# Designing a minibinder for a Thalassobaculum PAS domain protein

The target is a PAS domain-containing protein from Thalassobaculum, and the binder is a helical minibinder of 80 residues.

Target sequence: MALTDPVFTYPDLDTSSVEYAPDFSTAGVRSWLRAGKMRDVLDFWNDIRQFRRCPELADVDFASVPELANWMILLERPVPGGDCLFRTVGKKIIELSHLDVTGQPLMALPDPEYRRMFQANCDAVTRAAMPLASRYRRMLKGASFDFERLDLPLMLESGRIGGVLVGMHAAGAD

Starting binder: LEEFFRKMYKVFLKINFDSKEEKALLSDFGYMLRDAVEAGNKDLDSIAEKLLKKAKTEKEKKKIRKFLKIFKKELKKFLS

The two are predicted to dock like this:
């Protein structure tokens, strides 16, 4: 119902604003990020990784970082080639977007260009098994927000790279 | 091999990092070394050369060289 509200038909993502970090290394992504919270998300993920290719989804402990978890999304692609599902969505992300898609697929995102970017980021990260950082502008409820985003791969119990830890931060939204 | 990498991660954590940026750089080095060992690549020096080019200070370069030296020594002991 809310996803088809006329208010949600306004353009959300400014596609011309999207930029990606040119380096996929942990150190390179870290230096490119401007928001301290996003660097903290990267550090959290990297500390779980402990020299592995990527950490296991089961090892992500939001209770250990309750404030930081408010700025995170946990996604899982349970079927190879299928859509990602929102396993958890952080409180600050819900408050900012006025949208709680927890338990739903990425296809539930109402803005088609934002959905396309989100899907492309998740696909790239699960294929490469490396960090992906981006910046972009979104129009949310009539206000413009400049986002930094971090997409981080997670290994499933099967050994497949089918999880994604997402960090998002908008300037001034602390 | 898992026990060896856990030991090397404990060694990594004992490094006195000057910054979180330095820790991230050395963490990338640790992953690259692990990936090489698991793939049977014995040319660990070429991996270190890539990281040395990215290092910004002589202190960082010393830490990279020291960690590689310990890594090689411990790997040789583990494989013996």
């Amino acid at each position: 119902m809310a996803l088809t509200d006329p208010v949600f038909t306004y353009p959300d993502l400014d596609t011309s604003s999207v930029e990606y970090a040119p380096d996929f290394s942990t150190a390179g992504v870290r230096s490119w990020l401007r928001a301290g919270k996003m660097r903290d998300v990267l550090d959290f993920w990297n500390d779980i990784r402990q020299f592995r290719r990527c950490p296991e989804l089961a090892d992500v402990d939001f209770a250990s970082v309750p404030e930081l978890a408010n700025w995170m999304i946990l996604l899982e692609r349970p079927v190879p080639g299928g859509d990602c599902l929102f396993r958890t969505v952080g409180k600050k992300i819900i408050e900012l977007s006025h949208l709680d898609v927890t338990g739903q697929p990425l296809m539930a995102l109402p803005d088609p260009e934002y959905r396309r970017m989100f899907q492309a980021n998740c696909d790239a990260v699960t294929r490469a098994a490396m960090p992906l950082a981006s910046r972009y502008r979104r129009m949310l409820k009539g206000a413009s927000f400049d986002f930094e985003r971090l997409d981080l791969p997670l290994m499933l119990e099967s050994g497949r790279i089918g999880g994604v830890l997402v960090g998002m931060h908008a300037a001034g939204a602390d | 091999l898992e026990e060896f990498f856990r030991k090397m991660y404990k060694v990594f954590l004992k490094i006195n990092f000057d910054s979180k940026e330095e820790k991230a750089l050395l963490s990338d080095f640790g992953y690259m070394l692990r990936d090489a060992v698991e793939a049977g690549n014995k040319d660990l020096d070429s991996i270190a050369e890539k990281l040395l080019k990215k290092a910004k200070t002589e202190k960082e370069k010393k830490k990279i060289r020291k960690f590689l030296k310990i890594f090689k020594k411990e790997l040789k002991k583990f494989l013996s």

The site on the target includes helical residues Thr26, Ala27, Arg30, Asp43, Asn46, Asp47 and Arg49, and loop residues Asp23, Ser25, Gln50 to Arg53, and Met130.

All structures and binding effects here are computed, not measured. Each variant changes the baseline, the best binder so far, and is compared with it.

## E21I/A24R/D28S

Q: True or false: E21I/A24R/D28S is predicted to weaken binding.

A: True, greatly, and no reliable complex emerges. In the baseline's second helix, Glu21 pairs with target Arg30, Ala24 rests against target Thr26 and Ala27, and Asp28 hydrogen-bonds to both while pairing with target Arg49. The variant removes both acids and may crowd the interface.

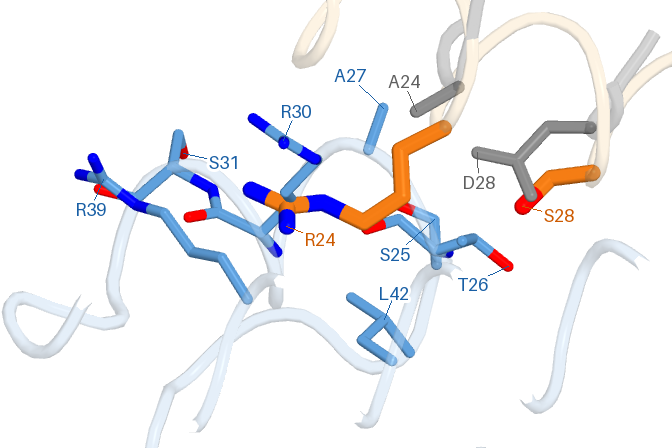
D28S and A24R overlaid on the baseline pose near target Thr26, Ala27 and Arg30, with old side chains gray, new ones orange and target residues blue. The close-ups each come from a single predicted structure, whose polar contacts are dashed; some don't hold up in repeat predictions, and the text doesn't count them.

## D28L/F67D

Q: Does D28L/F67D make this a weaker binder?

A: Yes, far weaker by prediction, with no dependable pose. Leucine cannot supply Asp28's side-chain hydrogen bonds, and aspartate puts a charge where Phe67, in the fourth helix, touches target Phe51. Either could be costly.

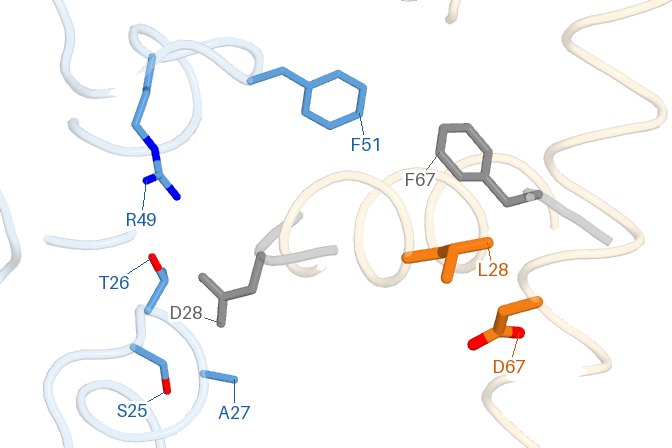
D28L and F67D overlaid on the baseline pose near target Thr26, Arg49 and Phe51.

## K20Q/A24F/R34I

Q: Is binding diminished in the K20Q/A24F/R34I variant?

A: Yes, predicted binding falls sharply. Gln20 removes a positive charge beside target Arg30, Phe24 reaches additional target residues including Leu42 and Asn46, and Ile34 keeps target Phe51 but loses Arg52. Binder Asp28 loses its bond to the target's Ala27 backbone, perhaps because the bulky ring displaces the helix.

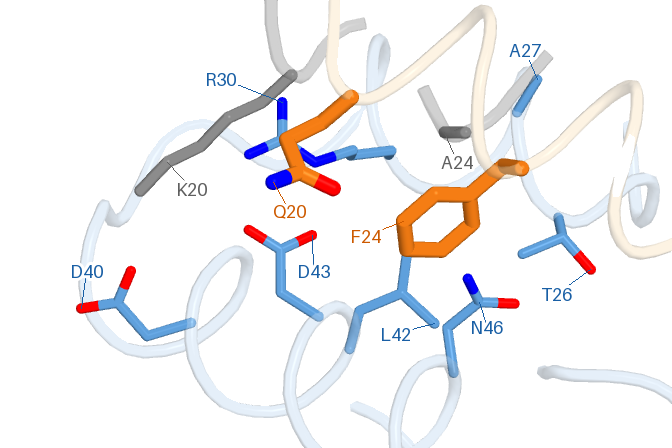
A24F and K20Q with target Ala27, Arg30, Asp43 and Asn46.

## R34V/F67Y

Q: True or false: R34V/F67Y is predicted to weaken binding.

A: False; modelled binding strengthens, and this becomes the baseline. Val34, in the second helix, keeps contact with target Phe51 but leaves Arg52, while Tyr67 only grazes Phe51. Salt bridges from binder Asp28 and Asp35 disappear, so contacts alone do not explain the gain. Removing a positive charge near the target's arginines may help.

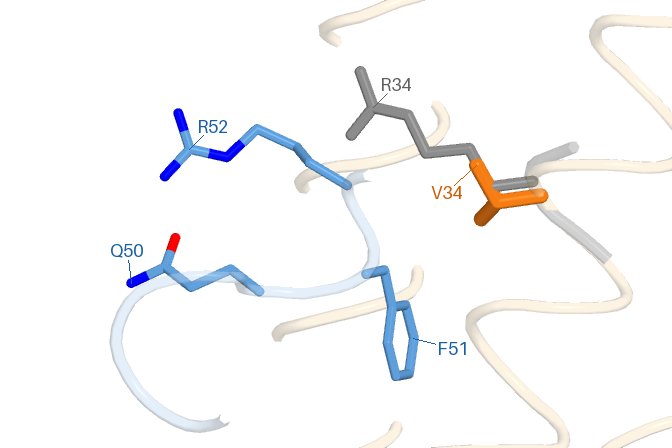
R34V with target Gln50, Phe51 and Arg52.

## E21V/A24Q/D28N

Q: Would E21V/A24Q/D28N bind the target more weakly?

A: Yes, much more weakly in the model, which finds no convincing arrangement. Valine cannot pair with target Arg30, glutamine needs more room beside target Ala27, and asparagine lacks the charge that probably suits Asp28's bonds to the target backbone.

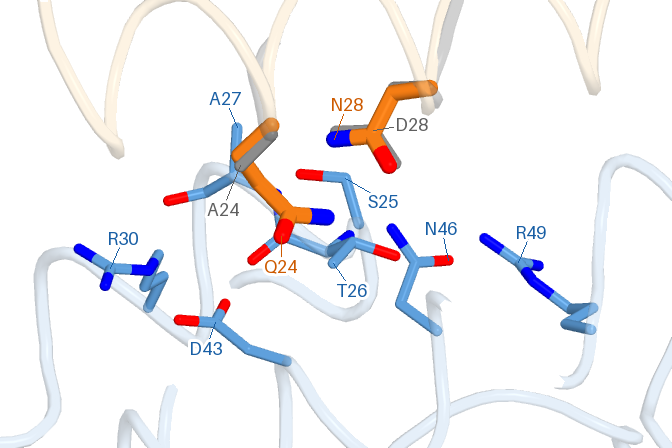
D28N and A24Q overlaid on the baseline pose near target Thr26, Ala27 and Arg30.

## A24S/Y67F

Q: Is binding diminished in the A24S/Y67F variant?

A: Yes, the computed loss is large. Ser24 adds a hydrogen bond to the target's Ala27 backbone, and Phe67 regains target Phe51. However, binder Lys20, Leu25 and Tyr31 lose touch with target Arg30, Ala27 and Arg52, respectively. The helix may have shifted, though neither change is isolated as the cause.

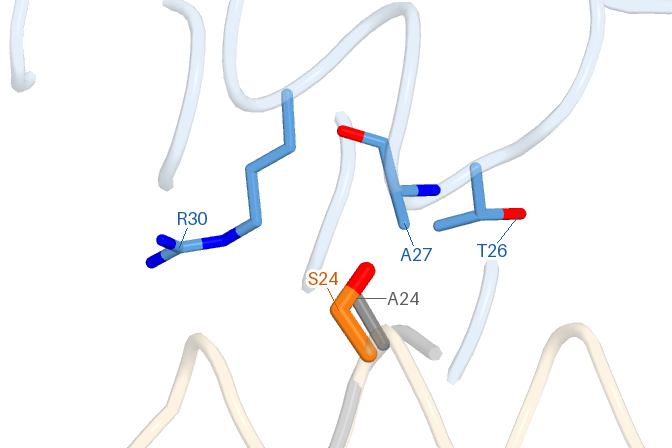
A24S with target Thr26, Ala27 and Arg30.

## M8Y/Y9W

Q: True or false: M8Y/Y9W is predicted to weaken binding.

A: True, it becomes weaker. In the first helix, Tyr8 loses methionine's glancing contact with target Phe51, while Trp9 covers target Gln50 and Phe51 as tyrosine does. Binder Asp28 regains target Arg49 but loses its Ala27 backbone bond, and binder Val34 leaves Phe51. The larger rings may disturb the fit.

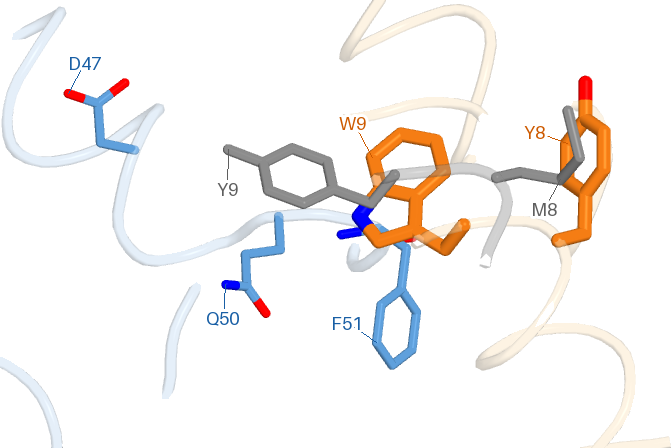
Y9W and M8Y with target Asp47, Gln50 and Phe51.

## E21D/G30Q/Y31W

Q: Does E21D/G30Q/Y31W make this a weaker binder?

A: Not weaker; it is predicted to be stronger and becomes the baseline. Asp21 preserves the salt bridge with target Arg30. Gln30 leans against target Phe51, which glycine hardly reaches. Trp31 gives up Phe51 but lies across target Arg52, Arg53 and Met130, where a broad ring plausibly suits the long side chains. Binder Phe5 and Arg6 replace Phe12 against Phe51. No single change can claim the credit.

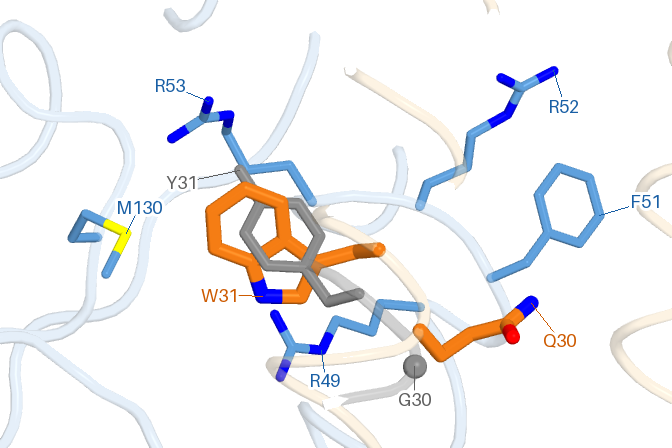
Y31W and G30Q with target Phe51, Arg52, Arg53 and Met130.

## K20R/D35F

Q: Is binding diminished in the K20R/D35F variant?

A: Yes, markedly so in the prediction. Arg20 gains salt bridges with target Asp43 and Asp47 but brings its charge near target Arg30. Phe35 forfeits Asp35's salt bridge with target Arg53 and finds no lasting partner. Binder Trp31 also loses target Met130. The new pairings apparently cannot compensate.

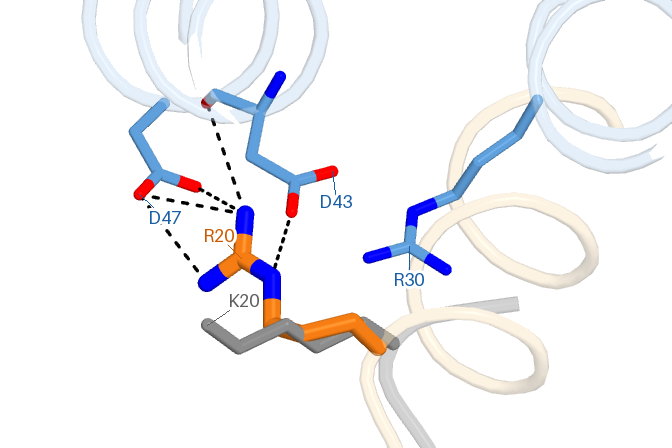
K20R with target Arg30, Asp43 and Asp47.

## R6H/Y9L/E38A

Q: True or false: R6H/Y9L/E38A is predicted to weaken binding.

A: True, substantially. His6 loses target Phe51, and Leu9 keeps it but loses target Gln50. Position 38 has no consistent contact before or after. Binder Phe5 and Gln30 also leave Phe51, suggesting that this ring needs fuller cover.

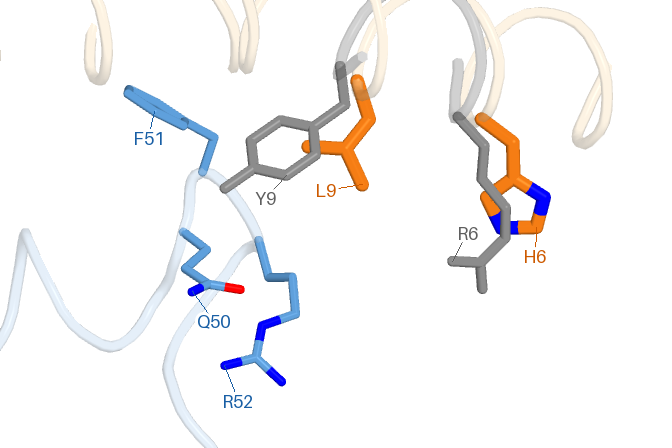
Y9L and R6H, with the old binder overlaid on the new pose, near target Gln50, Phe51 and Arg52.

## R6K/V34R

Q: Would R6K/V34R bind the target more weakly?

A: Yes, the expected binding is far weaker. Both positions still touch target Phe51, and binder Lys54 gains a salt bridge with target Asp23, so contacts do not explain the drop. Arg34 restores a positive charge near the target's arginines, a plausible penalty, but Lys6 could also contribute.

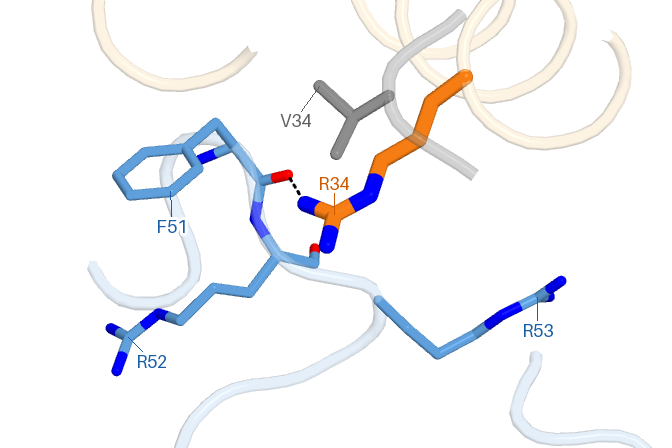
V34R with target Phe51, Arg52 and Arg53.

## D21E/D28T

Q: Is binding diminished in the D21E/D28T variant?

A: Yes, modelled binding drops steeply. Glu21 still pairs with target Arg30. Thr28 keeps a bond to the target's Ala27 backbone but loses Asp28's bonds to Thr26 and its salt bridge with Arg49. Since earlier baselines carry Glu21, threonine is the likelier cause.

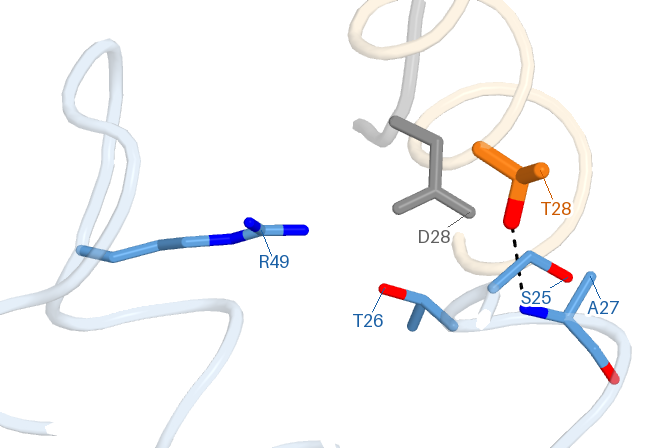
D28T with target Ser25, Thr26, Ala27 and Arg49.

## D28N/E38R

Q: True or false: D28N/E38R is predicted to weaken binding.

A: True, severely, and its placement is uncertain. Asn28 resembles aspartate in shape, but trades an acceptor oxygen for a donor group and cannot form a salt bridge with target Arg49. Glu38 has no stable target contact, although reversing its charge could also matter.

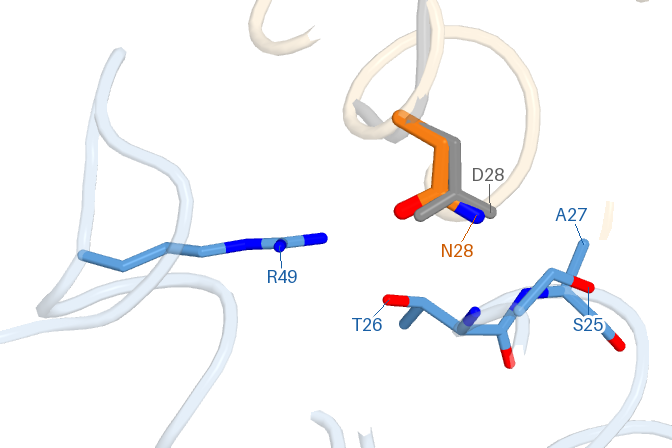
D28N overlaid on the baseline pose near target Thr26, Ala27 and Arg49.

## F5E/D21N

Q: Does F5E/D21N make this a weaker binder?

A: Yes, by a wide computed margin. Glu5 loses phenylalanine's contact with target Phe51, and neutral Asn21 only brushes target Arg30, with no salt bridge. Both ends of the interface probably suffer, even though binder Lys20 gains a pairing with target Asp47.

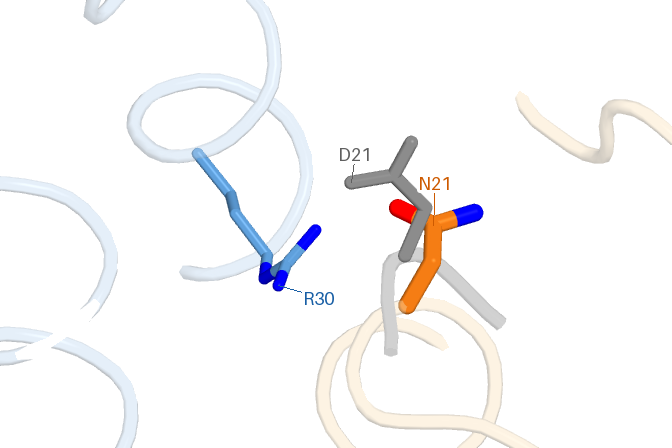
D21N with target Arg30.

## K20D/D28Y/W31V

Q: Is binding diminished in the K20D/D28Y/W31V variant?

A: Yes, predicted binding is greatly diminished, with no trustworthy pose. Asp20 reverses the charge of a lysine that touches target Arg30. Tyrosine is probably too bulky for Asp28's place beside target Thr26, and valine too small to span target Arg52, Arg53 and Met130.

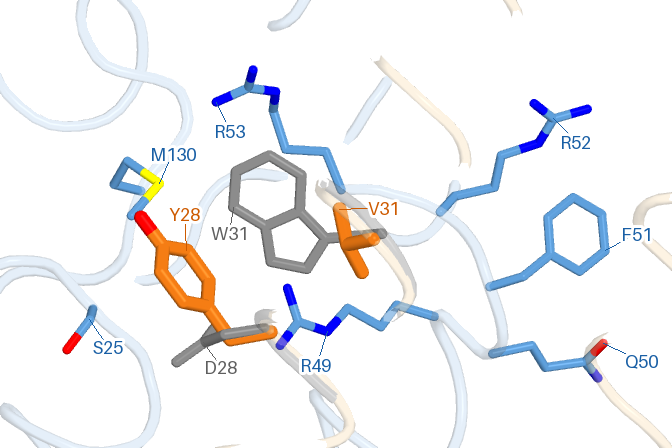
D28Y and W31V overlaid on the baseline pose near target Arg49, Arg52, Arg53 and Met130.

## Y9L/D28T/W31R

Q: True or false: Y9L/D28T/W31R is predicted to weaken binding.

A: True, considerably, and the model settles on no clear complex. The variant removes Tyr9's ring from target Gln50 and Phe51, and Asp28's acid from target Thr26 and Arg49. Arg31 may also be repelled by target Arg52 and Arg53.

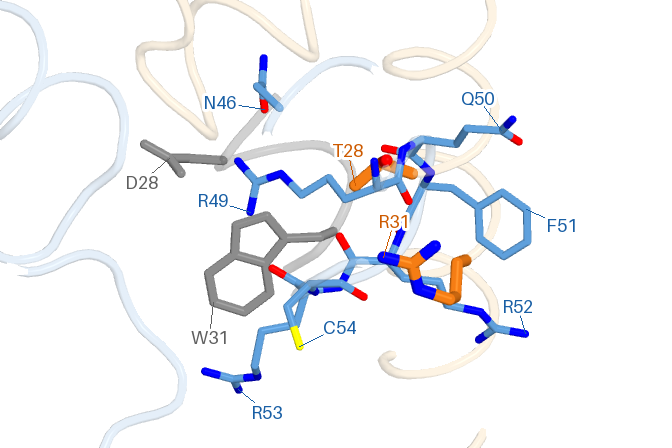
D28T and W31R overlaid on the baseline pose near target Arg49, Arg52 and Arg53.

## D21R/A24K

Q: Would D21R/A24K bind the target more weakly?

A: Yes, far more weakly by prediction, again without a reliable pose. Arg21 likely turns attraction to target Arg30 into repulsion, while Lys24 puts a long, charged side chain where alanine sits against target Thr26 and Ala27.

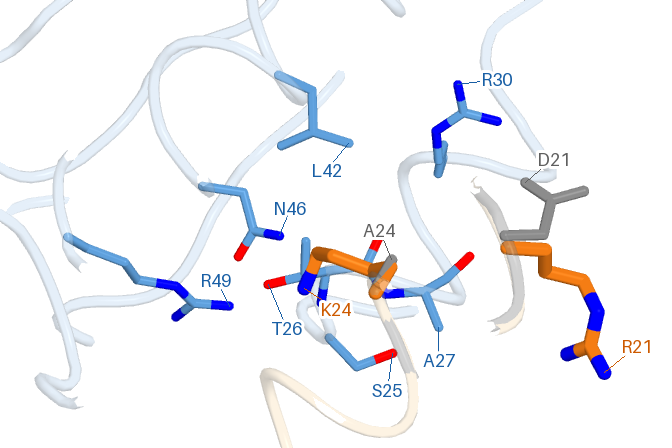
A24K and D21R overlaid on the baseline pose near target Thr26, Ala27 and Arg30.

## The resulting design

The best design carries R34V/F67Y and E21D/G30Q/Y31W. It is predicted to bind far better than the starting binder, with a confidently modelled interface.

Final sequence: LEEFFRKMYKVFLKINFDSKDEKALLSDFQWMLVDAVEAGNKDLDSIAEKLLKKAKTEKEKKKIRKYLKIFKKELKKFLS

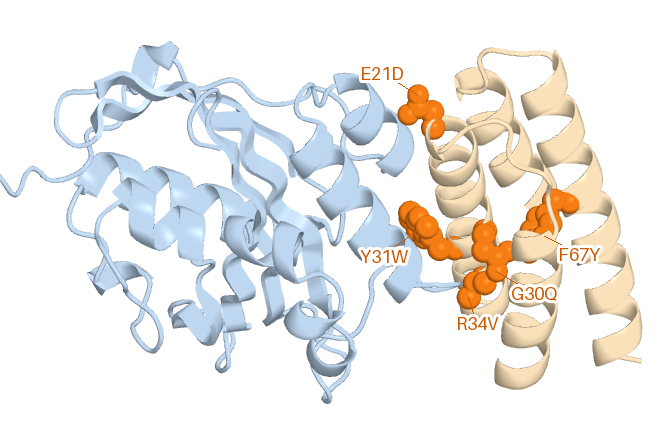
The whole final complex, with the target pale blue, the binder pale orange and side chains that differ from the start as orange spheres.

## What this target wants

Because changes come in groups, these preferences are inferences. The predictions favor aspartate at binder position 28, hydrogen-bonded to target Thr26 and Ala27, and alanine beside it at 24. Every variant replacing either fares much worse.

They also favor acids at binder positions 21 and 35, facing target Arg30 and Arg53, and tryptophan at 31 across target Arg52, Arg53 and Met130. Target Phe51 is best surrounded by binder Phe5, Arg6, Tyr9, Gln30 and Val34. Binder Lys20 touches target Arg30, while Lys23, Leu25 and Ser27, never varied, meet target Asp47, Ala27 and Asn46, respectively.

The predictions disfavor bulk at binder position 24, neutral substitutes for these acids, added positive charge near the target's arginines, and thinner cover over Phe51. An extra hydrogen bond or salt bridge does not by itself signal better predicted binding.